# Changes to an antibody Fv against glutathione peroxidase

Target, glutathione peroxidase: MVAFYDLSAKKPNGEQVAFEDLKGKVVLVVNTGVQCIFTPQLADLQQLHEKYHEKGLVILGFPSGQFPKEAAADDAAIGAFCQKNYGVTFDVLAKSDVNGQNTNEVFRFLKKEKPGLFGLQNIKWNFTKFLVNKDGKVVERFAPNVKPSKISGQIEKLLAS

Starting Fv, numbered sequentially along each chain: VH: QVQLVQSGAEVKKPGSSVKVSCKASGYTFADNIINWVRQAPGQGLEWMGRVLPEFDKKDYAEKFKKRVTITADKSTSTAYMELSSLRSEDTAVYYCARNDVNTNTIDYWGQGTLVTVSS VL: EIVLTQSPDFQSVTPKEKVTITCSANSAVLQIYWYQQKPDQSPKLWVHGDNSLASGVPSRFSGSGSGTDFTLTINSLEAEDAATYYCHHINGYSHTFGGGTKVEIK

Predicted structure:
Amino acid sequence: MVAFYDLSAKKPNGEQVAFEDLKGKVVLVVNTGVQCIFTPQLADLQQLHEKYHEKGLVILGFPSGQFPKEAAADDAAIGAFCQKNYGVTFDVLAKSDVNGQNTNEVFRFLKKEKPGLFGLQNIKWNFTKFLVNKDGKVVERFAPNVKPSKISGQIEKLLAS
Amino acid sequence: QVQLVQSGAEVKKPGSSVKVSCKASGYTFADNIINWVRQAPGQGLEWMGRVLPEFDKKDYAEKFKKRVTITADKSTSTAYMELSSLRSEDTAVYYCARNDVNTNTIDYWGQGTLVTVSS
Amino acid sequence: EIVLTQSPDFQSVTPKEKVTITCSANSAVLQIYWYQQKPDQSPKLWVHGDNSLASGVPSRFSGSGSGTDFTLTINSLEAEDAATYYCHHINGYSHTFGGGTKVEIK
């Protein structure tokens, strides 16, 4: 049995983010994209980061090449795009799979804890979001059309608990 | 086989509106973006806007934002583009075109609809 | 707003000669796409953003470039390649076509 805090993810520079370091934080995990209709949500995520980071919110962006298979292959280019165009300062991780046999361990865990419609649905679109409480429990999965600003009330409640 | 079939050619007076339809078949309409692109005679391609039907998510090019309305009817798998306050420079062939979700690029185009605006 | 500038607007080229079409963006983009359009036809996807060729596109075509400068090359022009070629950027908030490059057989 794998707990949320047993997980890790890789930054573009190869450095690991050990989820053990996230204990006591509220975590918002987002499969991000730089070439999709929802990409402007990066600015909204940055606003959440600026408002709540010092209060204990951690936002983790997980780019995937699966939703456009033609997405840029270079992790540095993805990071630079997010910073330059949207002012992103939360962690944007190395590109990885969120569906299929080679799904990264983080999304494998999240999807099992909060499956989509009918319990069988994989991630269908970029900007699917998972909210994790201070105890490492996945409390909700949000569809891509739910703007990050609409999640702020839940974030505040989790931060206060 | 993916198909996008558009409504027929139209002749319009300046100041009027036109509504072009685009009937989709051969794929899951709700899950794929429909773009609208026009081409004036002898000119290049000009993107007007798009819709993702599943979420009714719309984006418009700034040039057209105040005059264009793009809609989608999931029950009939049909997208619509309405352009108002027509003027002679709106004379063009209007295309609907699908973004494939896997390649995020326009891969199938309708046959085009000629709209002629003349007084 | 991303603006794509194609050059040249027009080329008349002897058969079997090399054709080079450029597309310059006003700021860096991750990738662009190329379309071919023949008279009275809808555009066709020709080169994908990763520079792979669309289905049925002859190997004499190639795409290259990154950042702000992109190139479509026809290594040895054939009669059926006479067409107008467009570069295109499609993204979450920026959508534009280049002005097109018309290629004719001399």
């Amino acid at each position: 049995m794998v707990a949320f805090y047993d997980l890790s993810a890789k930054k573009p520079n190869g450095e690991q983010v050990a989820f053990e370091d996230l204990k006591g934080k509220v975590v918002l995990v987002v499969n991000t994209g730089v070439q999709c209709i929802f990409t402007p949500q990066l600015a909204d995520l940055q606003q959440l980061h600026e408002k709540y980071h010092e209060k204990g919110l951690v936002i983790l962006g997980f780019p995937s090449g699966q939703f456009p298979k033609e997405a840029a292959a270079d992790d540095a280019a993805i990071g630079a795009f997010c910073q330059k165009n949207y002012g992103v300062t939360f962690d944007v991780l190395a590109k990885s799979d969120v569906n299929g046999q080679n799904t990264n361990e983080v999304f494998r865990f999240l999807k099992k804890e909060k499956p989509g419609l009918f319990g069988l649905q994989n991630i269908k679109w970029n900007f699917t979001k998972f909210l994790v409480n201070k105890d490492g429990k996945v409390v909700e999965r949000f569809a891509p059309n739910v703007k990050p600003s609409k999640i702020s009330g839940q974030i505040e409640k989790l931060l206060a608990s | 086989q993916v198909q996008l079939v558009q409504s027929g050619a139209e002749v319009k007076k300046p100041g009027s509106s036109v509504k072009v339809s685009c009937k989709a078949s051969g794929y899951t309409f709700a899950d794929n973006i429909i773009n609208w692109v026009r081409q004036a005679p002898g000119q290049g391609l000009e993107w007007m806007g798009r819709v993702l039907p599943e979420f009714d998510k719309k984006d418009y090019a700034e040039k057209f934002k105040k005059r264009v309305t793009i809609t989608a009817d999931k029950s009939t798998s049909t997208a619509y583009m309405e352009l108002s306050s027509l003027r002679s420079e709106d004379t063009a062939v209007y295309y609907c075109a699908r973004n494939d979700v896997n390649t995020n690029t326009i891969d199938y185009w309708g046959q085009g609809t000629l709209v002629t605006v003349s007084s | 707003e991303i603006v794509l500038t194609q050059s040249p607007d027009f080329q008349s080229v002897t058969p079997k000669e090399k054709v080079t079409i450029t597309c310059s963006a006003n700021s860096a983009v991750l990738q662009i796409y190329w379309y071919q359009q023949k008279p009275d036809q809808s555009p066709k996807l020709w080169v994908h953003g990763d520079n792979s060729l669309a289905s049925g596109v002859p190997s004499r075509f190639s795409g290259s470039g990154s950042g702000t400068d992109f190139t479509l090359t026809i290594n040895s022009l054939e009669a059926e390649d006479a067409a107008t070629y467009y570069c295109h950027h499609i993204n979450g908030y920026s959508h534009t076509f280049g002005g097109g490059t018309k290629v004719e057989i001399k």

All structures and shifts in binding described here come from computation, not experiment.

## Round 1: heavy-chain F55K + light-chain L30D

Once F55K + L30D is in the sequence, predicted affinity is much lower. In the parent sequence, F55 of CDR-H2 rests on target F38, W125, P144 and N145, and L30 of CDR-L1 on target V34, Q35, A72, A77 and F81. The variant cannot be placed reliably. Both changes bring charge to largely nonpolar surfaces, so either could be responsible.

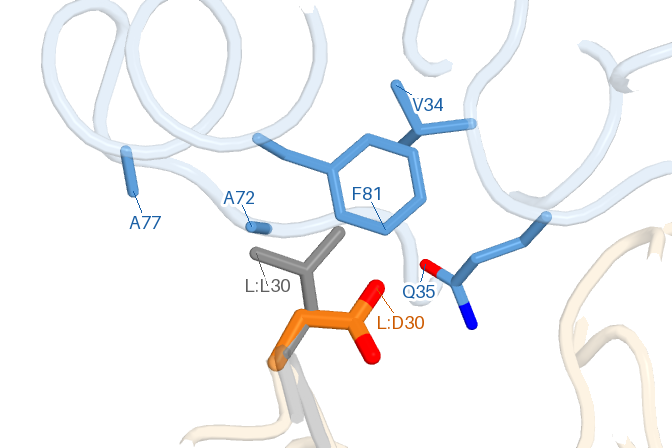
Light-chain L30D, overlaid on the parent pose near target V34, Q35 and F81, with the old side chain gray, the new one orange and target residues blue. Throughout, dashed lines are the polar contacts of just the one model drawn; the text goes by what most predictions agree on, which may be fewer bonds.

## Round 2: light-chain D50E

Modelled engagement of the target wanes with D50E. D50 in CDR-L2 only grazes target E70, and the variant has no dependable pose. The longer side chain may push its negative charge closer to that glutamate.

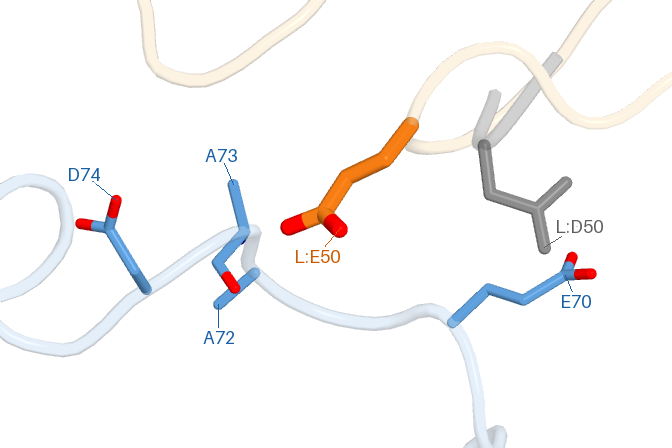
Light-chain D50E beside target E70, A72, A73 and D74.

## Round 3: heavy-chain D31I + light-chain G92S

I'd call D31I + G92S a predicted loser for binding. D31 in CDR-H1 lies against target W125 and forms a salt bridge with target K124, which isoleucine cannot do. G92 in CDR-L3 skims target C36, I37, T39 and P40, where serine may not fit. The variant's pose is uncertain, and the two effects cannot be separated.

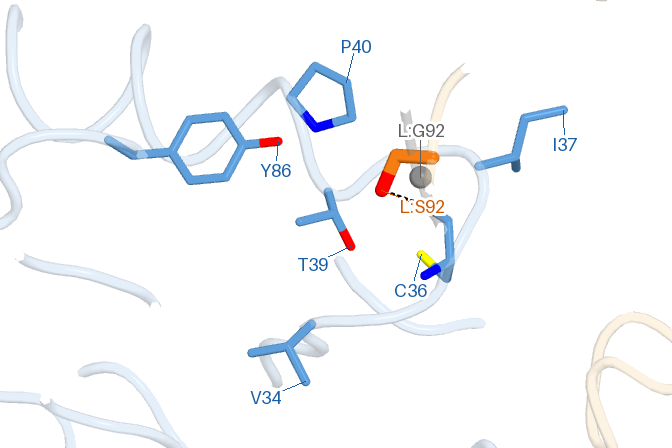
Light-chain G92S near target C36, I37, T39 and P40.

## Round 4: heavy-chain K57I + light-chain Q31F

K57I + Q31F appears to improve modelled binding. In CDR-H2, I57 keeps the lysine's contacts with target I37 and F38 without the charge. In CDR-L1, Q31 touches target Q35 and E70 and hydrogen-bonds to the E70 backbone; F31 gives up that bond and lies across target Q35, A71 and A73. Better nonpolar matching at either site could explain the gain. This variant becomes the parent sequence.

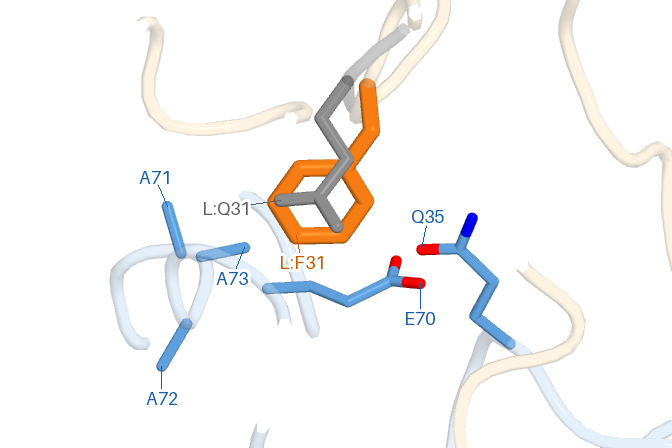
Light-chain Q31F with target Q35, E70, A71 and A73.

## Round 5: heavy-chain N102S + light-chain Y93G

N102S + Y93G may render the binder less potent than the parent sequence, by prediction. N102 in CDR-H3 contacts target F67 and hydrogen-bonds to the target N126 backbone, whereas serine merely brushes target P68. In CDR-L3, glycine removes the ring that covers target P40. Either shortened side chain could account for the loss.

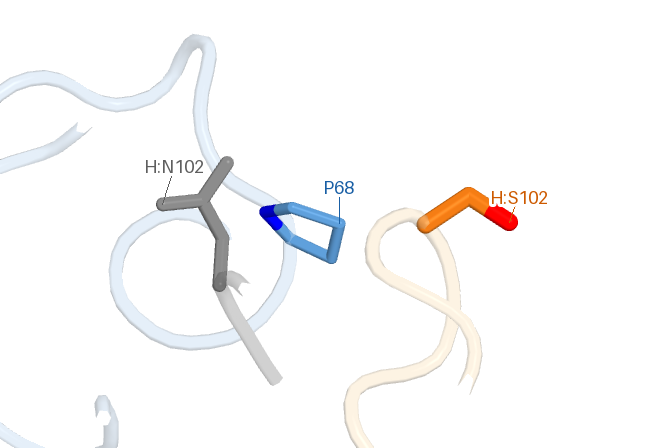
Heavy-chain N102S near target P68, with the earlier binder overlaid on the new pose.

## Round 6: light-chain D50M + N91M

Logged D50M + N91M, with predicted affinity roughly maintained. Neither aspartate nor methionine at position 50 holds a lasting contact. In CDR-L3, M91 reaches target F81, where asparagine has no stable partner, but light-chain Y33 loses its hydrogen bond to target E70. These effects may offset each other, and the parent sequence stays.

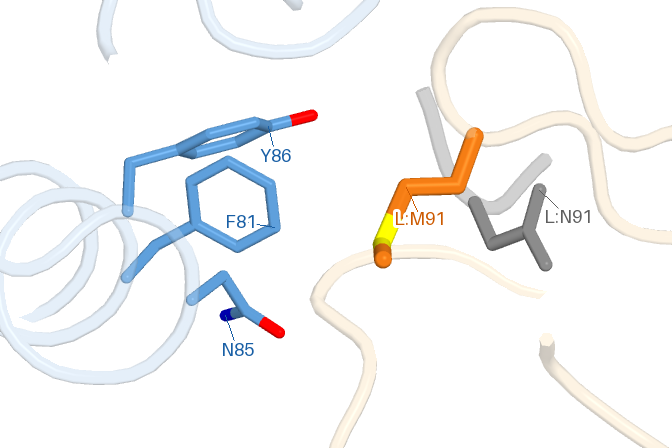
Light-chain N91M beside target F81, N85 and Y86.

## Round 7: light-chain G92N

With G92N in place, expected affinity is far lower. The glycine sits just off target C36, I37, P40 and Y86, and the variant yields no trustworthy pose. Together with round 3, this suggests little room for a side chain, or a loop shape that depends on glycine.

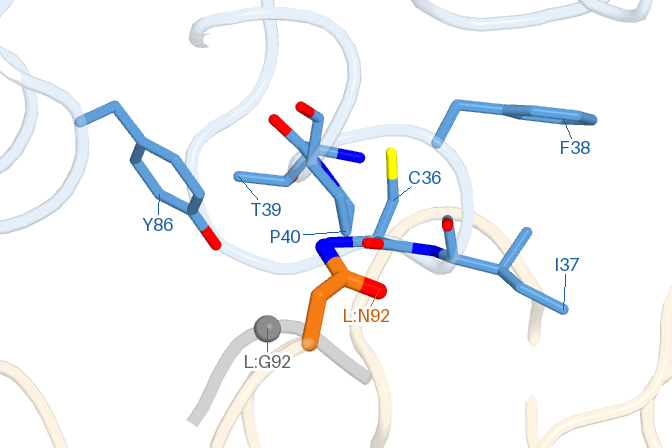
Light-chain G92N, overlaid on the parent pose near target C36, I37, P40 and Y86.

## Round 8: heavy-chain V101G

Computed engagement persists about unchanged with V101G. The CDR-H3 valine leans on target W125, while glycine makes only glancing contact with target C36, I37 and W125. Heavy-chain N102 now touches that tryptophan and hydrogen-bonds to the target K124 backbone, perhaps compensating. Light-chain Y33 loses its bond to target E70. The change is not kept.

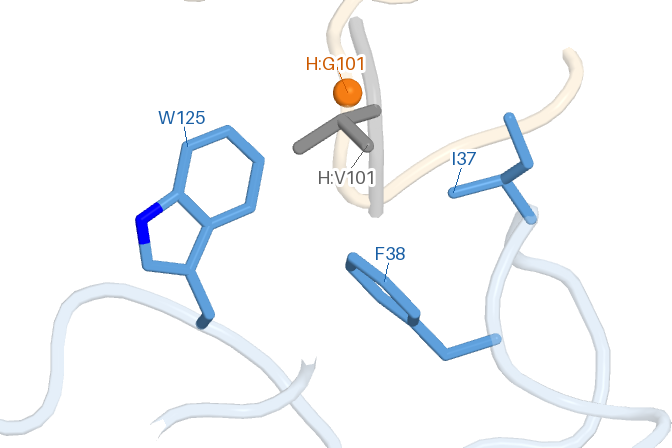
Heavy-chain V101G with target I37, F38 and W125.

## Round 9: heavy-chain N102D

I'd call N102D a heavy loser for predicted binding. No reliable pose remains to show the fate of the asparagine's contacts with target F67 and the N126 backbone. Aspartate is similar in size, but it is charged and its side chain cannot donate a hydrogen bond, so the amide probably matters.

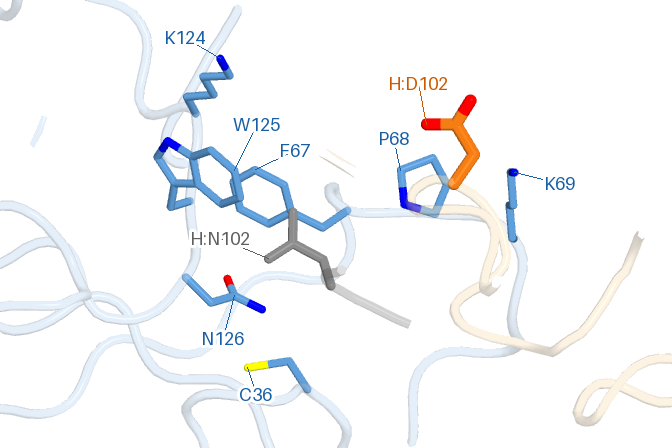
Heavy-chain N102D, overlaid on the parent pose near target F67, K124, W125 and N126.

## Round 10: heavy-chain N104V + light-chain D50L

N104V + D50L appears to have little effect on modelled binding. Valine in CDR-H3 keeps the asparagine's contact with target Q35 but not C36, and L50, like D50, finds no lasting partner. Heavy-chain D31 and N102 gain contact with target K124, while light-chain Y33 loses its bond to target E70. Both changes seem tolerated, but neither is carried forward.

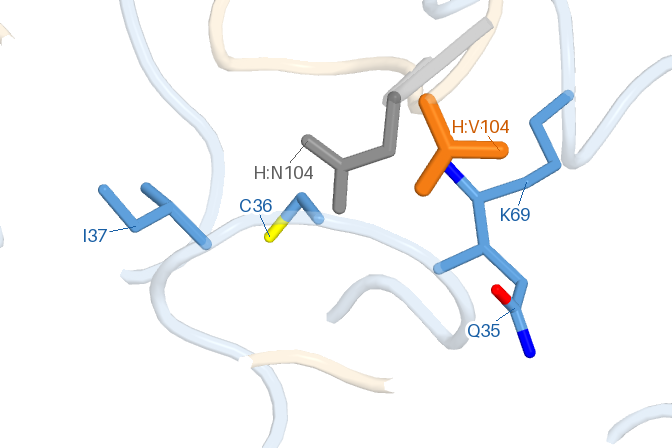
Heavy-chain N104V beside target Q35, C36 and I37.

## Round 11: heavy-chain I33H

The model suggests I33H renders the binder much less potent than the parent sequence. I33 in CDR-H1 meets target I37, and the variant has no well-defined pose. A flat, polar imidazole is probably a poor partner for that aliphatic side chain.

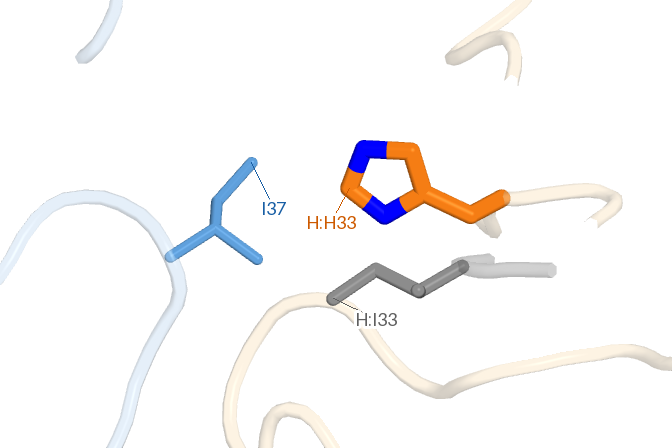
Heavy-chain I33H next to target I37.

## Round 12: heavy-chain T103S

Logged T103S, and predicted affinity improves. The CDR-H3 threonine presses on target E70, whereas serine only skims target Q35, P68 and E70. Heavy-chain V101 gains contact with target F38, heavy-chain D31 packs against target K124, and heavy-chain N102 bonds to the K124 backbone. Light-chain Y33 loses its bond to target E70. Removing the methyl group may let the loop settle better, though similar shifts accompany neutral rounds. T103S joins the parent sequence.

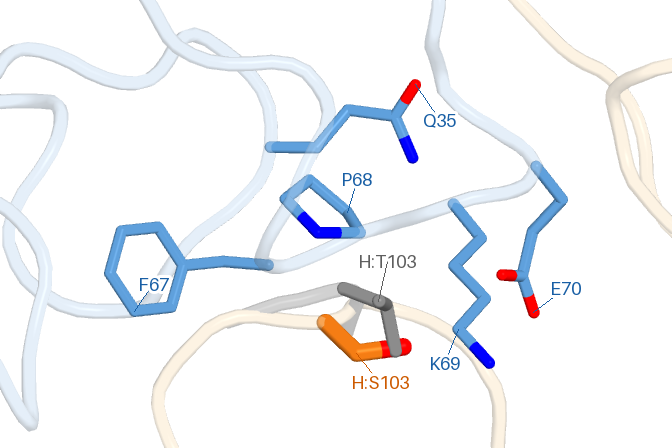
Heavy-chain T103S with target Q35, P68 and E70.

## Round 13: heavy-chain I33L + light-chain F31N

Once I33L + F31N is introduced, computed affinity is lower. Leucine only grazes target I37, which isoleucine meets firmly. N31 hydrogen-bonds to target Q35 but gives up the phenylalanine's coverage of target A71 and A73. Light-chain L30 gains contact with target Q35, and heavy-chain V101 leaves target F38. Reduced nonpolar packing is a plausible cause, though it cannot be assigned to one change.

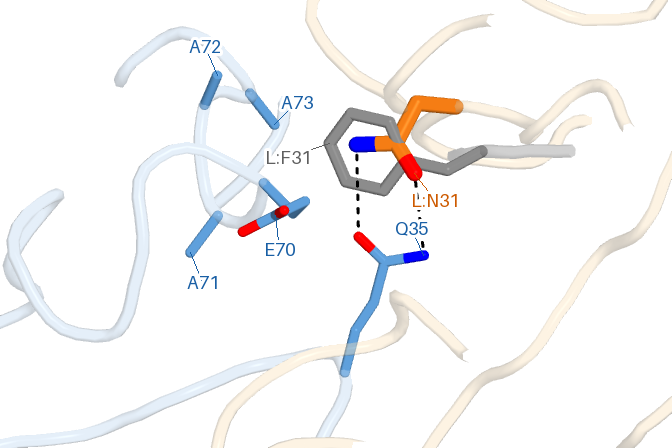
Light-chain F31N near target Q35, A71 and A73.

## Round 14: heavy-chain V101G + light-chain N91L

Predicted engagement intensifies with V101G + N91L. Leucine lies against target F81 and N85, where asparagine has no stable contact. Glycine gives up the valine's packing on target F38 and W125, while heavy-chain D31 and L52 gain contact with W125. Heavy-chain N102 no longer packs against target N126, nor light-chain H48 against target E70.

V101G alone is neutral in round 8, which points toward the leucine, but the parent sequence has changed since, so the credit is uncertain. Both changes are kept.

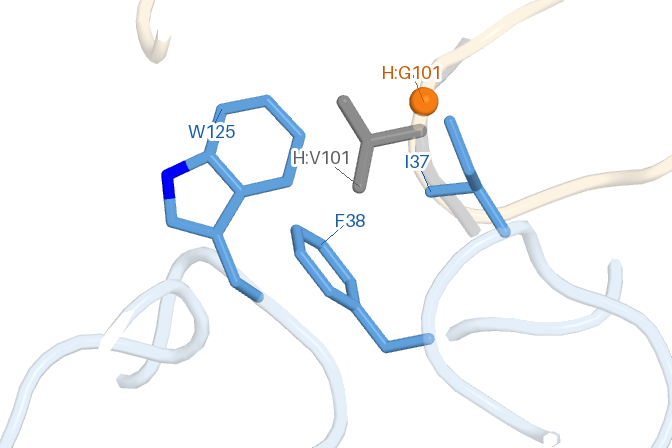
Heavy-chain V101G beside target I37, F38 and W125.

## Round 15: heavy-chain N102M + S103Y

I'd call N102M + S103Y a loser for predicted binding, by a wide margin. Methionine touches target W125 and N126 but forfeits the asparagine's hydrogen bonds to the target K124 and N126 backbone. Tyrosine replaces the lightly engaged serine and takes over the contact with target F67. Heavy-chain L52 loses target F38 and heavy-chain F55 loses target P144, suggesting that the added bulk shifts the binder.

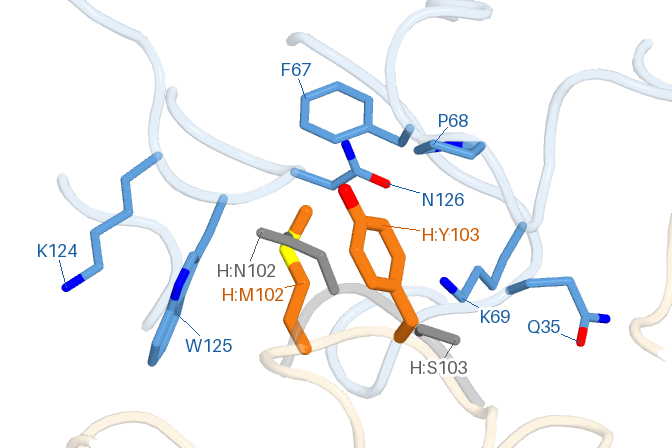
Heavy-chain N102M + S103Y with target F67, K124, W125 and N126.

## The final design

The best design comes from round 14 and carries heavy-chain K57I + V101G + T103S and light-chain Q31F + N91L. It is predicted to bind far better than the starting Fv, and its interface is modelled with confidence.

Final sequence: VH: QVQLVQSGAEVKKPGSSVKVSCKASGYTFADNIINWVRQAPGQGLEWMGRVLPEFDIKDYAEKFKKRVTITADKSTSTAYMELSSLRSEDTAVYYCARNDGNSNTIDYWGQGTLVTVSS VL: EIVLTQSPDFQSVTPKEKVTITCSANSAVLFIYWYQQKPDQSPKLWVHGDNSLASGVPSRFSGSGSGTDFTLTINSLEAEDAATYYCHHILGYSHTFGGGTKVEIK

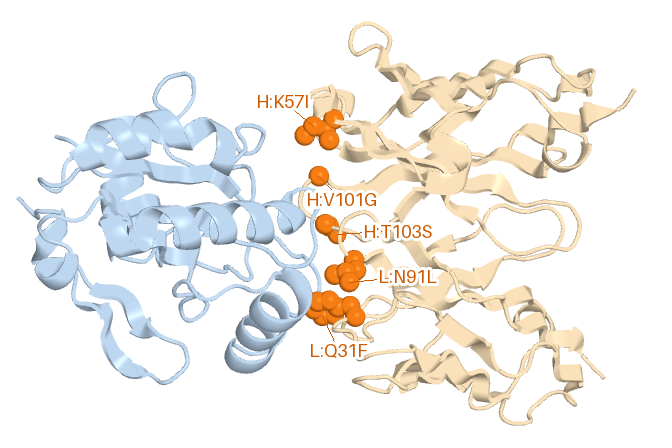
The final complex, with the target pale blue, the binder pale orange and side chains that differ from the start as orange spheres.

## What the predictions favor

The predictions favor nonpolar cover for target I37, F38 and W125, supplied by heavy-chain I33, L52, F55 and I57. Light-chain L30 and L91 cover target F81 on its helix, light-chain F31 lies over target Q35 and A71, and light-chain Y93 caps target P40. Several of these preferences rest on paired changes and remain tentative.

The favored polar contacts are specific. Heavy-chain D31 pairs with target K124, and the neutral amide at heavy-chain N102 suits the target K124 and N126 backbone; every variant that replaces it fares worse. Small side chains are favored nearby, with serine at heavy-chain 103 and glycine acceptable at 101. Light-chain 92 does best as glycine.

The predictions argue against charge on the nonpolar patches, histidine facing target I37, a longer acid at light-chain 50 near target E70, and added bulk at light-chain 92 or across heavy-chain 102 and 103.